# Side chains at the interface of a minibinder and a RelE/ParE family toxin

The target was a type II toxin-antitoxin system RelE/ParE family toxin from Polyangiaceae.

Target sequence: MTDVRFARRALGELERIEAWCQANATGLWSTFVAELAQAVRLLRAVPELGAEYQAGPAGVRRLLLEKTQFYVYYRYHPTKALVVILSIWSTRRRRSPSLR

Starting minibinder: MIKTAEELWRRYRSGEISAEEAIKELVRLVRERAKKSKISPELVYFIRIAVEALERGRPAIFSFALAIVLEMLEEEEEQ

Predicted structure:
């Protein structure tokens, strides 16, 4: 199985996402947490599930959380059996995340 | 006594127990699992995130990390 890690930026984004969820609808944060947890499970099993993100740095992929409409941007390192989640970003924002 | 990861999650989400209480119960569940099988490094990683988030007062990160840990504990119970 592939390990999944979170960059510090991605962990920090969870706080902004929770605040947004609480401001928008009862239960939205709970749905987001469930979707992100499912995404982690999927990436452990199928790390190449997300589409390659052509506008980003080499090796970056993204996976859509369909219910909550966030992208999970990540990099897969096959030789280390490792996925690093780089950013979690709303599809509603006009700007893309600044990734490295 | 909380006997399952699902019960722990339910009580935490409802506000019946605090984050600090949830961590104490989680540690107990993990210790019980460790008597029977190895604890994966990935489970340890997410437990560490939850503990650090609690120590630093970051409840969104804590809630997410706790959800992952409890889901992983449930997966490992299903054989």
């Amino acid at each position: 199985m592939t390990d999944v890690r979170f960059a510090r930026r991605a962990l920090g984004e969870l706080e902004r996402i929770e605040a947004w969820c609480q401001a928008n609808a009862t239960g939205l944060w709970s749905t987001f947490v469930a979707e992100l947890a499912q995404a982690v499970r999927l990436l452990r099993a199928v790390p190449e599930l997300g589409a390659e993100y052509q506008a980003g740095p080499a090796g970056v992929r993204r996976l859509l959380l369909e219910k909550t409409q966030f992208y999970v941007y990540y990099r897969y390192h096959p030789t280390k059996a490792l996925v690093v989640i780089l950013s979690i970003w709303s599809t509603r924002r006009r700007r893309s995340p600044s990734l490295r | 006594m909380i006997k399952t990861a699902e019960e722990l999650w339910r009580r935490y989400r409802s506000g019946e127990i605090s984050a600090e209480e949830a961590i104490k119960e989680l540690v107990r569940l993990v210790r019980e699992r460790a008597k029977k099988s190895k604890i994966s490094p990935e489970l340890v990683y997410f437990i560490r995130i939850a503990v650090e988030a609690l120590e630093r007062g970051r409840p969104a990160i804590f809630s997410f990390a706790l959800a992952i840990v409890l889901e992983m504990l449930e997966e490992e119970e299903e054989q």

All structures and binding outcomes here were computed, and none was measured.

## Helix 3 and the target's strand

Step 1 changed the binder's Y to D at position 45 and R to E at position 56. The pair amounted to a large downgrade in predicted binding. Y45, in helix 3, had rested against target R5 and hydrogen-bonded to the backbone of target F6, while R56 had sat near the like-charged target R8. The variant had no reliable modelled pose, so any benefit of removing that repulsion could not be seen.

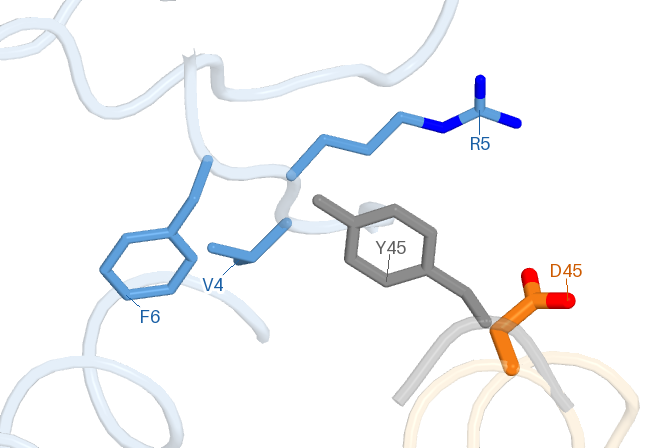
Y to D at position 45 beside target V4, R5 and F6, with the old side chain gray, the new one orange and target residues blue. Here and below, any dashes link polar atoms that lie close in one sampled model; the text follows the consensus of the predictions, so the two can differ.

Step 2 changed Y to A at position 45 alone, and the binder's modelled hold on the target loosened greatly. Again no convincing complex formed. Neither alanine nor aspartate has tyrosine's ring or reach, which suggested that its packing and hydrogen bond anchored the binder to the strand.

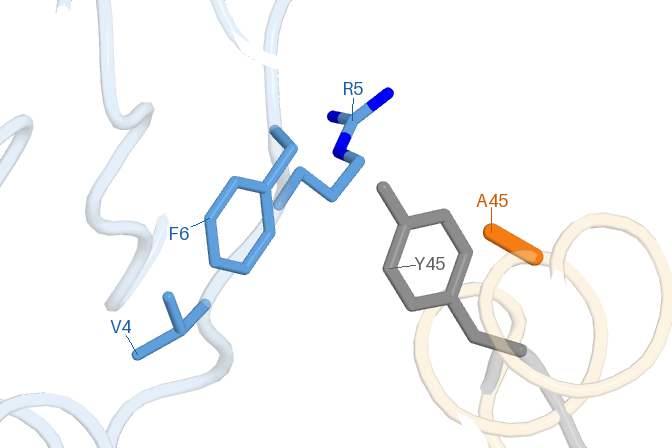
Y to A at position 45, with target V4, R5 and F6.

Step 3 changed E to L at position 42 and M to E at position 72. As a result, predicted affinity was lost. Binder E42 had hydrogen-bonded to the backbone of target V4 and formed a salt bridge with target R44; leucine only lay against R44. In helix 4, E72 bridged to R44, which methionine had merely grazed, but binder E75 lost its own bridge there. The missing hydrogen bond was a plausible cost, though neither mutation was isolated.

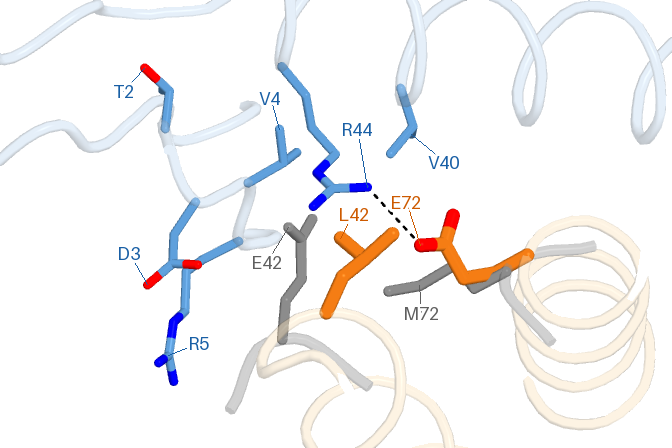
E to L at position 42 and M to E at position 72, with target D3, V4 and R44.

## Helix 4 and its neighbours

Step 4 changed R to N at position 58, A to G at position 60 and F to Y at position 64. The takeaway was that predicted binding deteriorated sharply, with no trustworthy pose. The binder's loop residue R58 had paired with target E15, A60 had touched target E15, E18 and W29, and F64 had nestled among target F6, L14 and L36. A hydroxyl might have been costly in that nonpolar patch, but the three effects could not be separated.

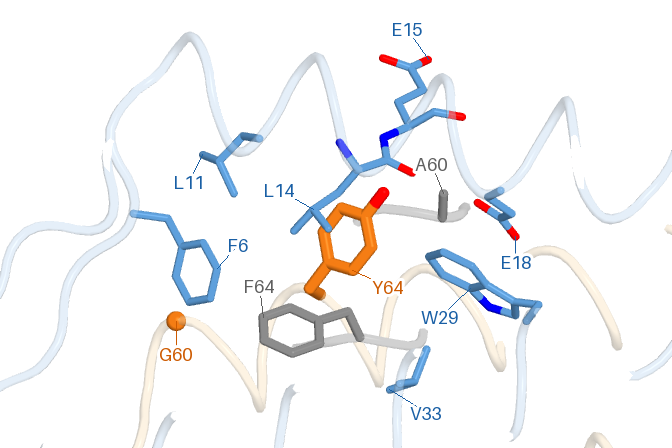
F to Y at position 64 and A to G at position 60, with target F6, L14, E15, E18 and W29.

Step 5 changed E to N at position 42, and the model expected binding to rise. Glutamate had placed a negative charge near target D3. Asparagine gave up the salt bridge to target R44, but packed against D3 and kept the hydrogen bond to the V4 backbone. Keeping that bond without the repulsion probably explained the gain. This design became the running best.

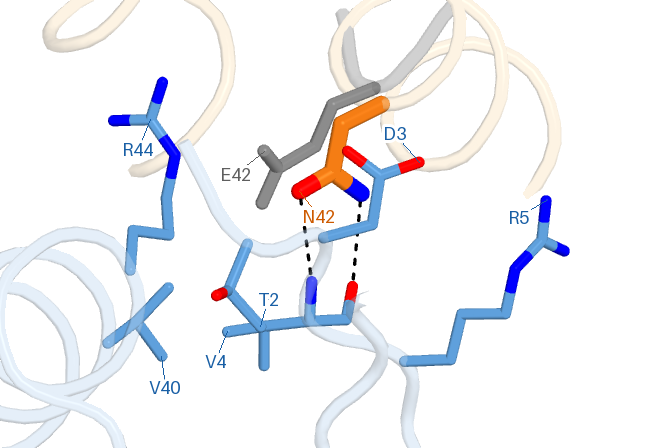
E to N at position 42, with target D3, V4 and R44.

Step 6 changed F to E at position 64 and E to D at position 71. Together they were a severe downgrade to computed binding, and no dependable pose emerged. Binder E71 had by now only brushed target A37. The likelier cause was position 64, where a charge would have been stripped of water among target F6, L14 and L36.

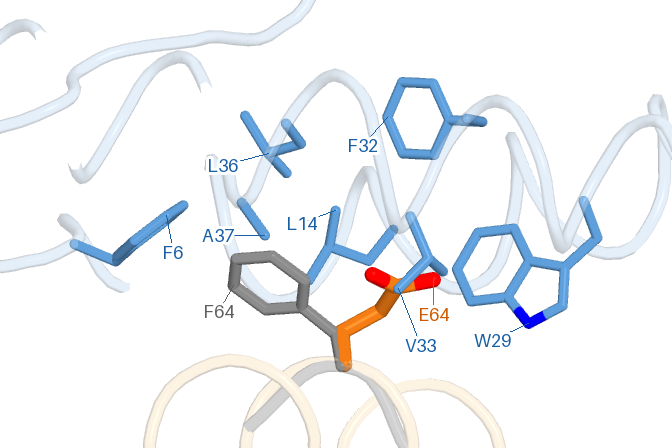
F to E at position 64, laid onto the earlier design's pose, with target F6, L14 and L36.

Step 7 changed N to D at position 42 and F to L at position 64. With these, the predicted hold became much looser. Binder L64 touched the same target residues as phenylalanine had. D42 kept the backbone hydrogen bond and gained salt bridges to target R5 and R44, but put a negative charge back beside target D3. That repulsion may have outweighed the bridges, although leucine's fit could also have mattered.

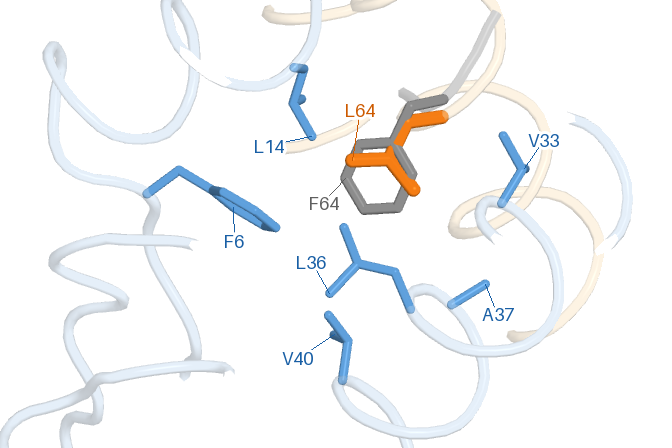
F to L at position 64, with target F6, L14 and L36.

Step 8 changed I to M at position 61 and M to K at position 72. Much predicted affinity was lost as a result, along with any credible pose. Binder I61 had packed against target L11 and E15, and M72 against target R44. Flexible methionine may have fitted worse than branched isoleucine, or lysine may have been repelled by the arginine.

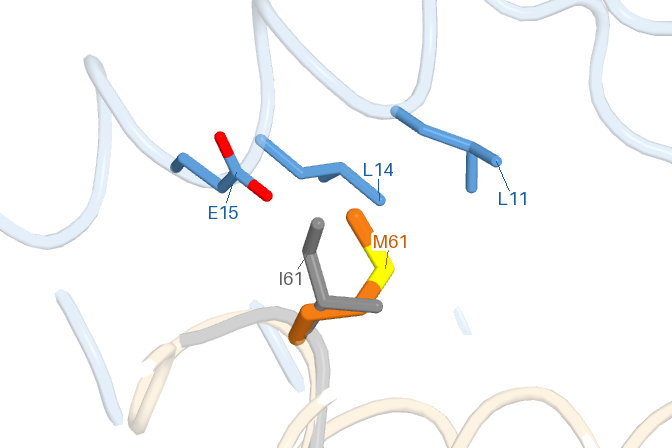
I to M at position 61, with target L11, L14 and E15.

Step 9 changed A to G at position 60, F to V at position 64 and I to V at position 68. Here the lesson was that predicted binding improved. Binder G60 replaced alanine's packing with backbone hydrogen bonds to target E15 and E18. V64 left target F6 but kept L14 and L36 and added W29, while V68 still met target A37 and V40.

Elsewhere, binder W9, F46 and I61 newly reached target V33, V4 and L14, respectively, although binder R58 lost its salt bridge. Smaller side chains seemingly let helix 4 settle closer. No mutation earned the credit alone, and the same glycine had appeared in step 4 with the opposite outcome. All three were carried into the running best.

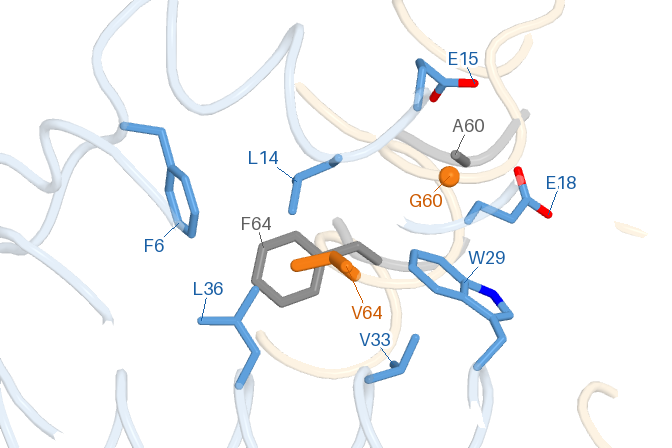
F to V at position 64 and A to G at position 60, with target L14, E15, E18, W29 and L36.

## The face of helix 4 toward the target's helices

Step 10 changed I to V at position 61, and the model expected binding to hold. Valine preserved the packing against target L11, L14 and E15 and the backbone hydrogen bond to E15. Isoleucine's extra carbon appeared dispensable, but the running best kept I61.

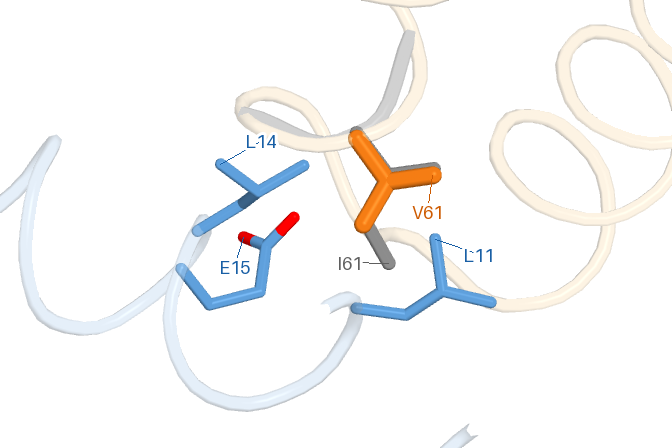
I to V at position 61, with target L11, L14 and E15.

Step 11 changed S to T at position 63 and E to M at position 76. The pair was an upgrade to predicted binding. Serine had touched target W29, and threonine, with its added methyl group, also reached target V33. Binder position 76 made no lasting target contact before or after, so the methyl was the more visible explanation, though an unproven one. Both mutations joined the running best.

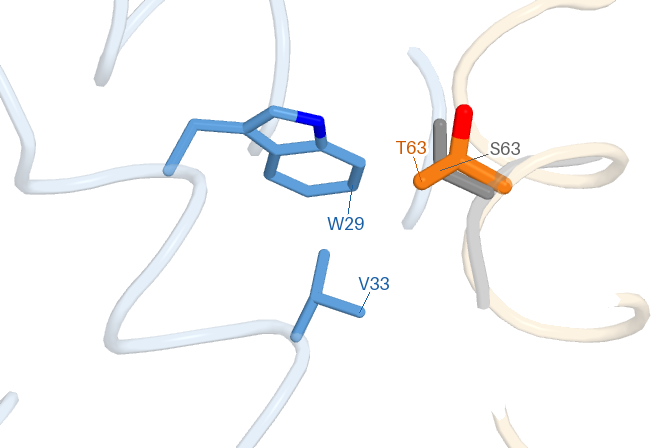
S to T at position 63, with target W29 and V33.

Step 12 changed V to Q at position 68, and the modelled hold loosened. Glutamine kept valine's contact with target V40 but lost A37. Binder F46 also slipped away from target V4 and V40, and binder I61 from target L14. A longer, polar side chain apparently disturbed the packing well beyond its own site.

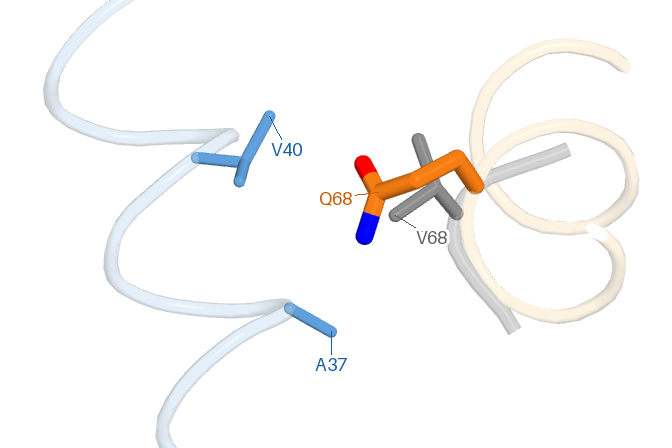
V to Q at position 68, with target A37 and V40.

Step 13 changed T to V at position 63. Predicted affinity was neither appreciably gained nor lost. Valine, similar in shape to threonine, kept the contact with target V33 but not W29. The hydroxyl therefore seemed unnecessary, though T63 stayed in the running best.

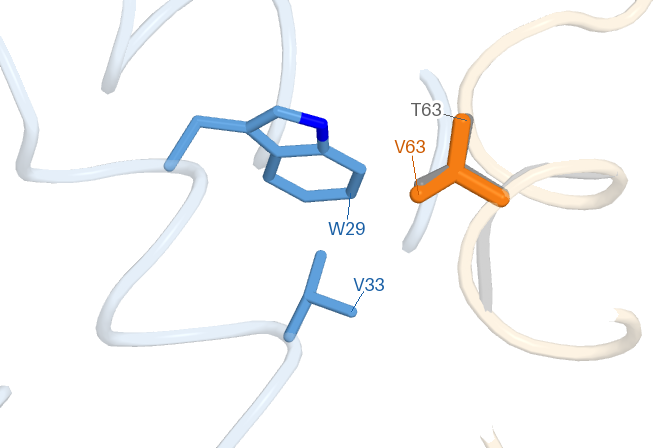
T to V at position 63, with target W29 and V33.

## Polar positions around the nonpolar patch

Step 14 changed R to Y at position 13 and E to R at position 71. The upshot was that predicted binding held about steady. In the binder's helix 1, R13 had hydrogen-bonded to target S30; tyrosine bonded to its backbone and packed against S30 and W29. Binder R71 kept the contact with target A37 and added a hydrogen bond to target Q38. The contacts did not explain why these additions brought no net gain, and neither mutation was kept.

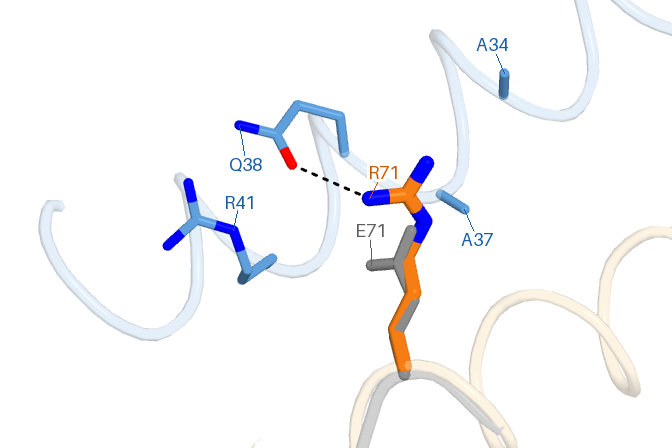
E to R at position 71, with target A37, Q38 and R41.

Step 15 changed V to E at position 68 and E to D at position 71, and the model expected binding to fall steeply. Binder D71 traded its contact with target A37 for salt bridges to target R41 and R44. E68 still lay on target A37 and V40, now bringing a charge to a nonpolar surface. Binder F46 and I61 lost the same contacts as in step 12, which pointed toward position 68 without clearing position 71.

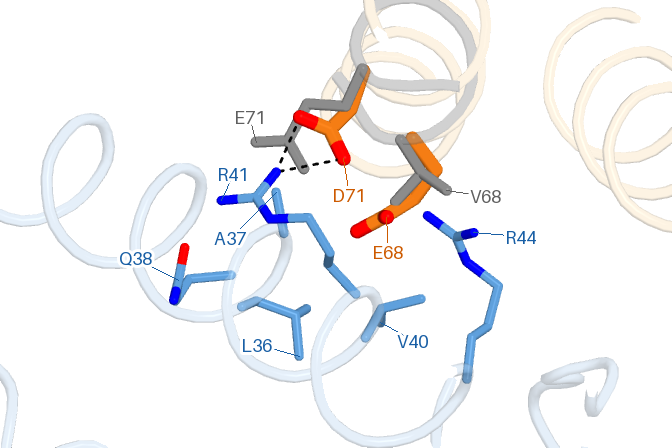
V to E at position 68 and E to D at position 71, with target A37, V40, R41 and R44.

Step 16 changed N to E at position 42 and I to Q at position 49. This was a major downgrade to predicted binding. Binder E42 regained the salt bridge to target R44, and with it the repulsion from D3. In helix 3, I49 had packed against target L11, which glutamine scarcely reached. Binder Y45 lost its hydrogen bond to the target F6 backbone, and F46 lost target V4 and V40. Both mutations may have helped unseat the helix.

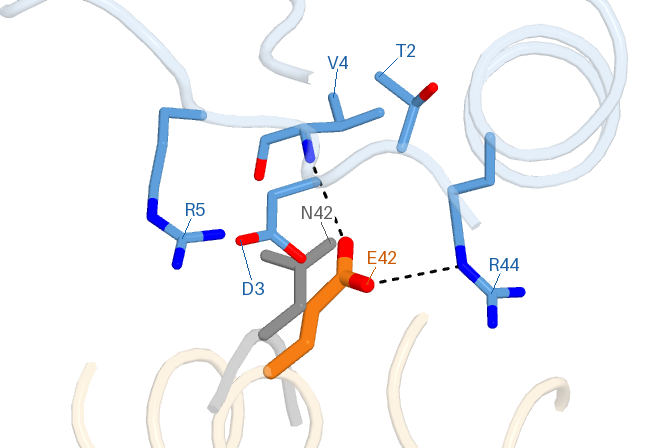
N to E at position 42, with target D3, V4 and R44.

## What the target wanted from a binder

The best design overall came from step 11 and was predicted to bind far better than the start. It carried the new residues N42, G60, T63, V64, V68 and M76.

Final sequence: MIKTAEELWRRYRSGEISAEEAIKELVRLVRERAKKSKISPNLVYFIRIAVEALERGRPGIFTVALAVVLEMLEEMEEQ

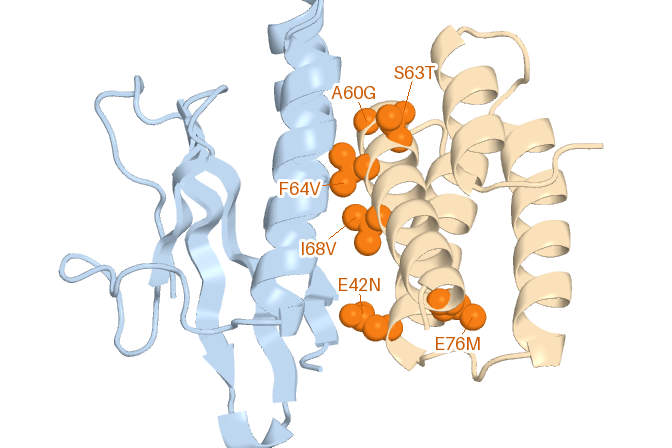
The final complex, with the target pale blue, the binder pale orange and side chains that differ from the start as orange spheres.

Along the target's strand, the predictions favored binder Y45 for its ring and hydrogen bond, and a neutral hydrogen-bonding residue, asparagine, at position 42. Binder F46 and I49 supplied the neighbouring nonpolar packing.

Against the target's helices, they favored compact side chains on the binder: G60, V64 and V68 as a set, isoleucine or valine at 61, and threonine or valine at 63. At the edge, binder M72 and E75 engaged target R44, while positions 13 and 71 tolerated a joint substitution.

The predictions argued against shortening binder Y45, placing an acid near target D3, or putting polar or charged groups at binder positions 64 and 68. Extra salt bridges to the target's arginines did not rescue designs that gave up backbone hydrogen bonds or nonpolar packing.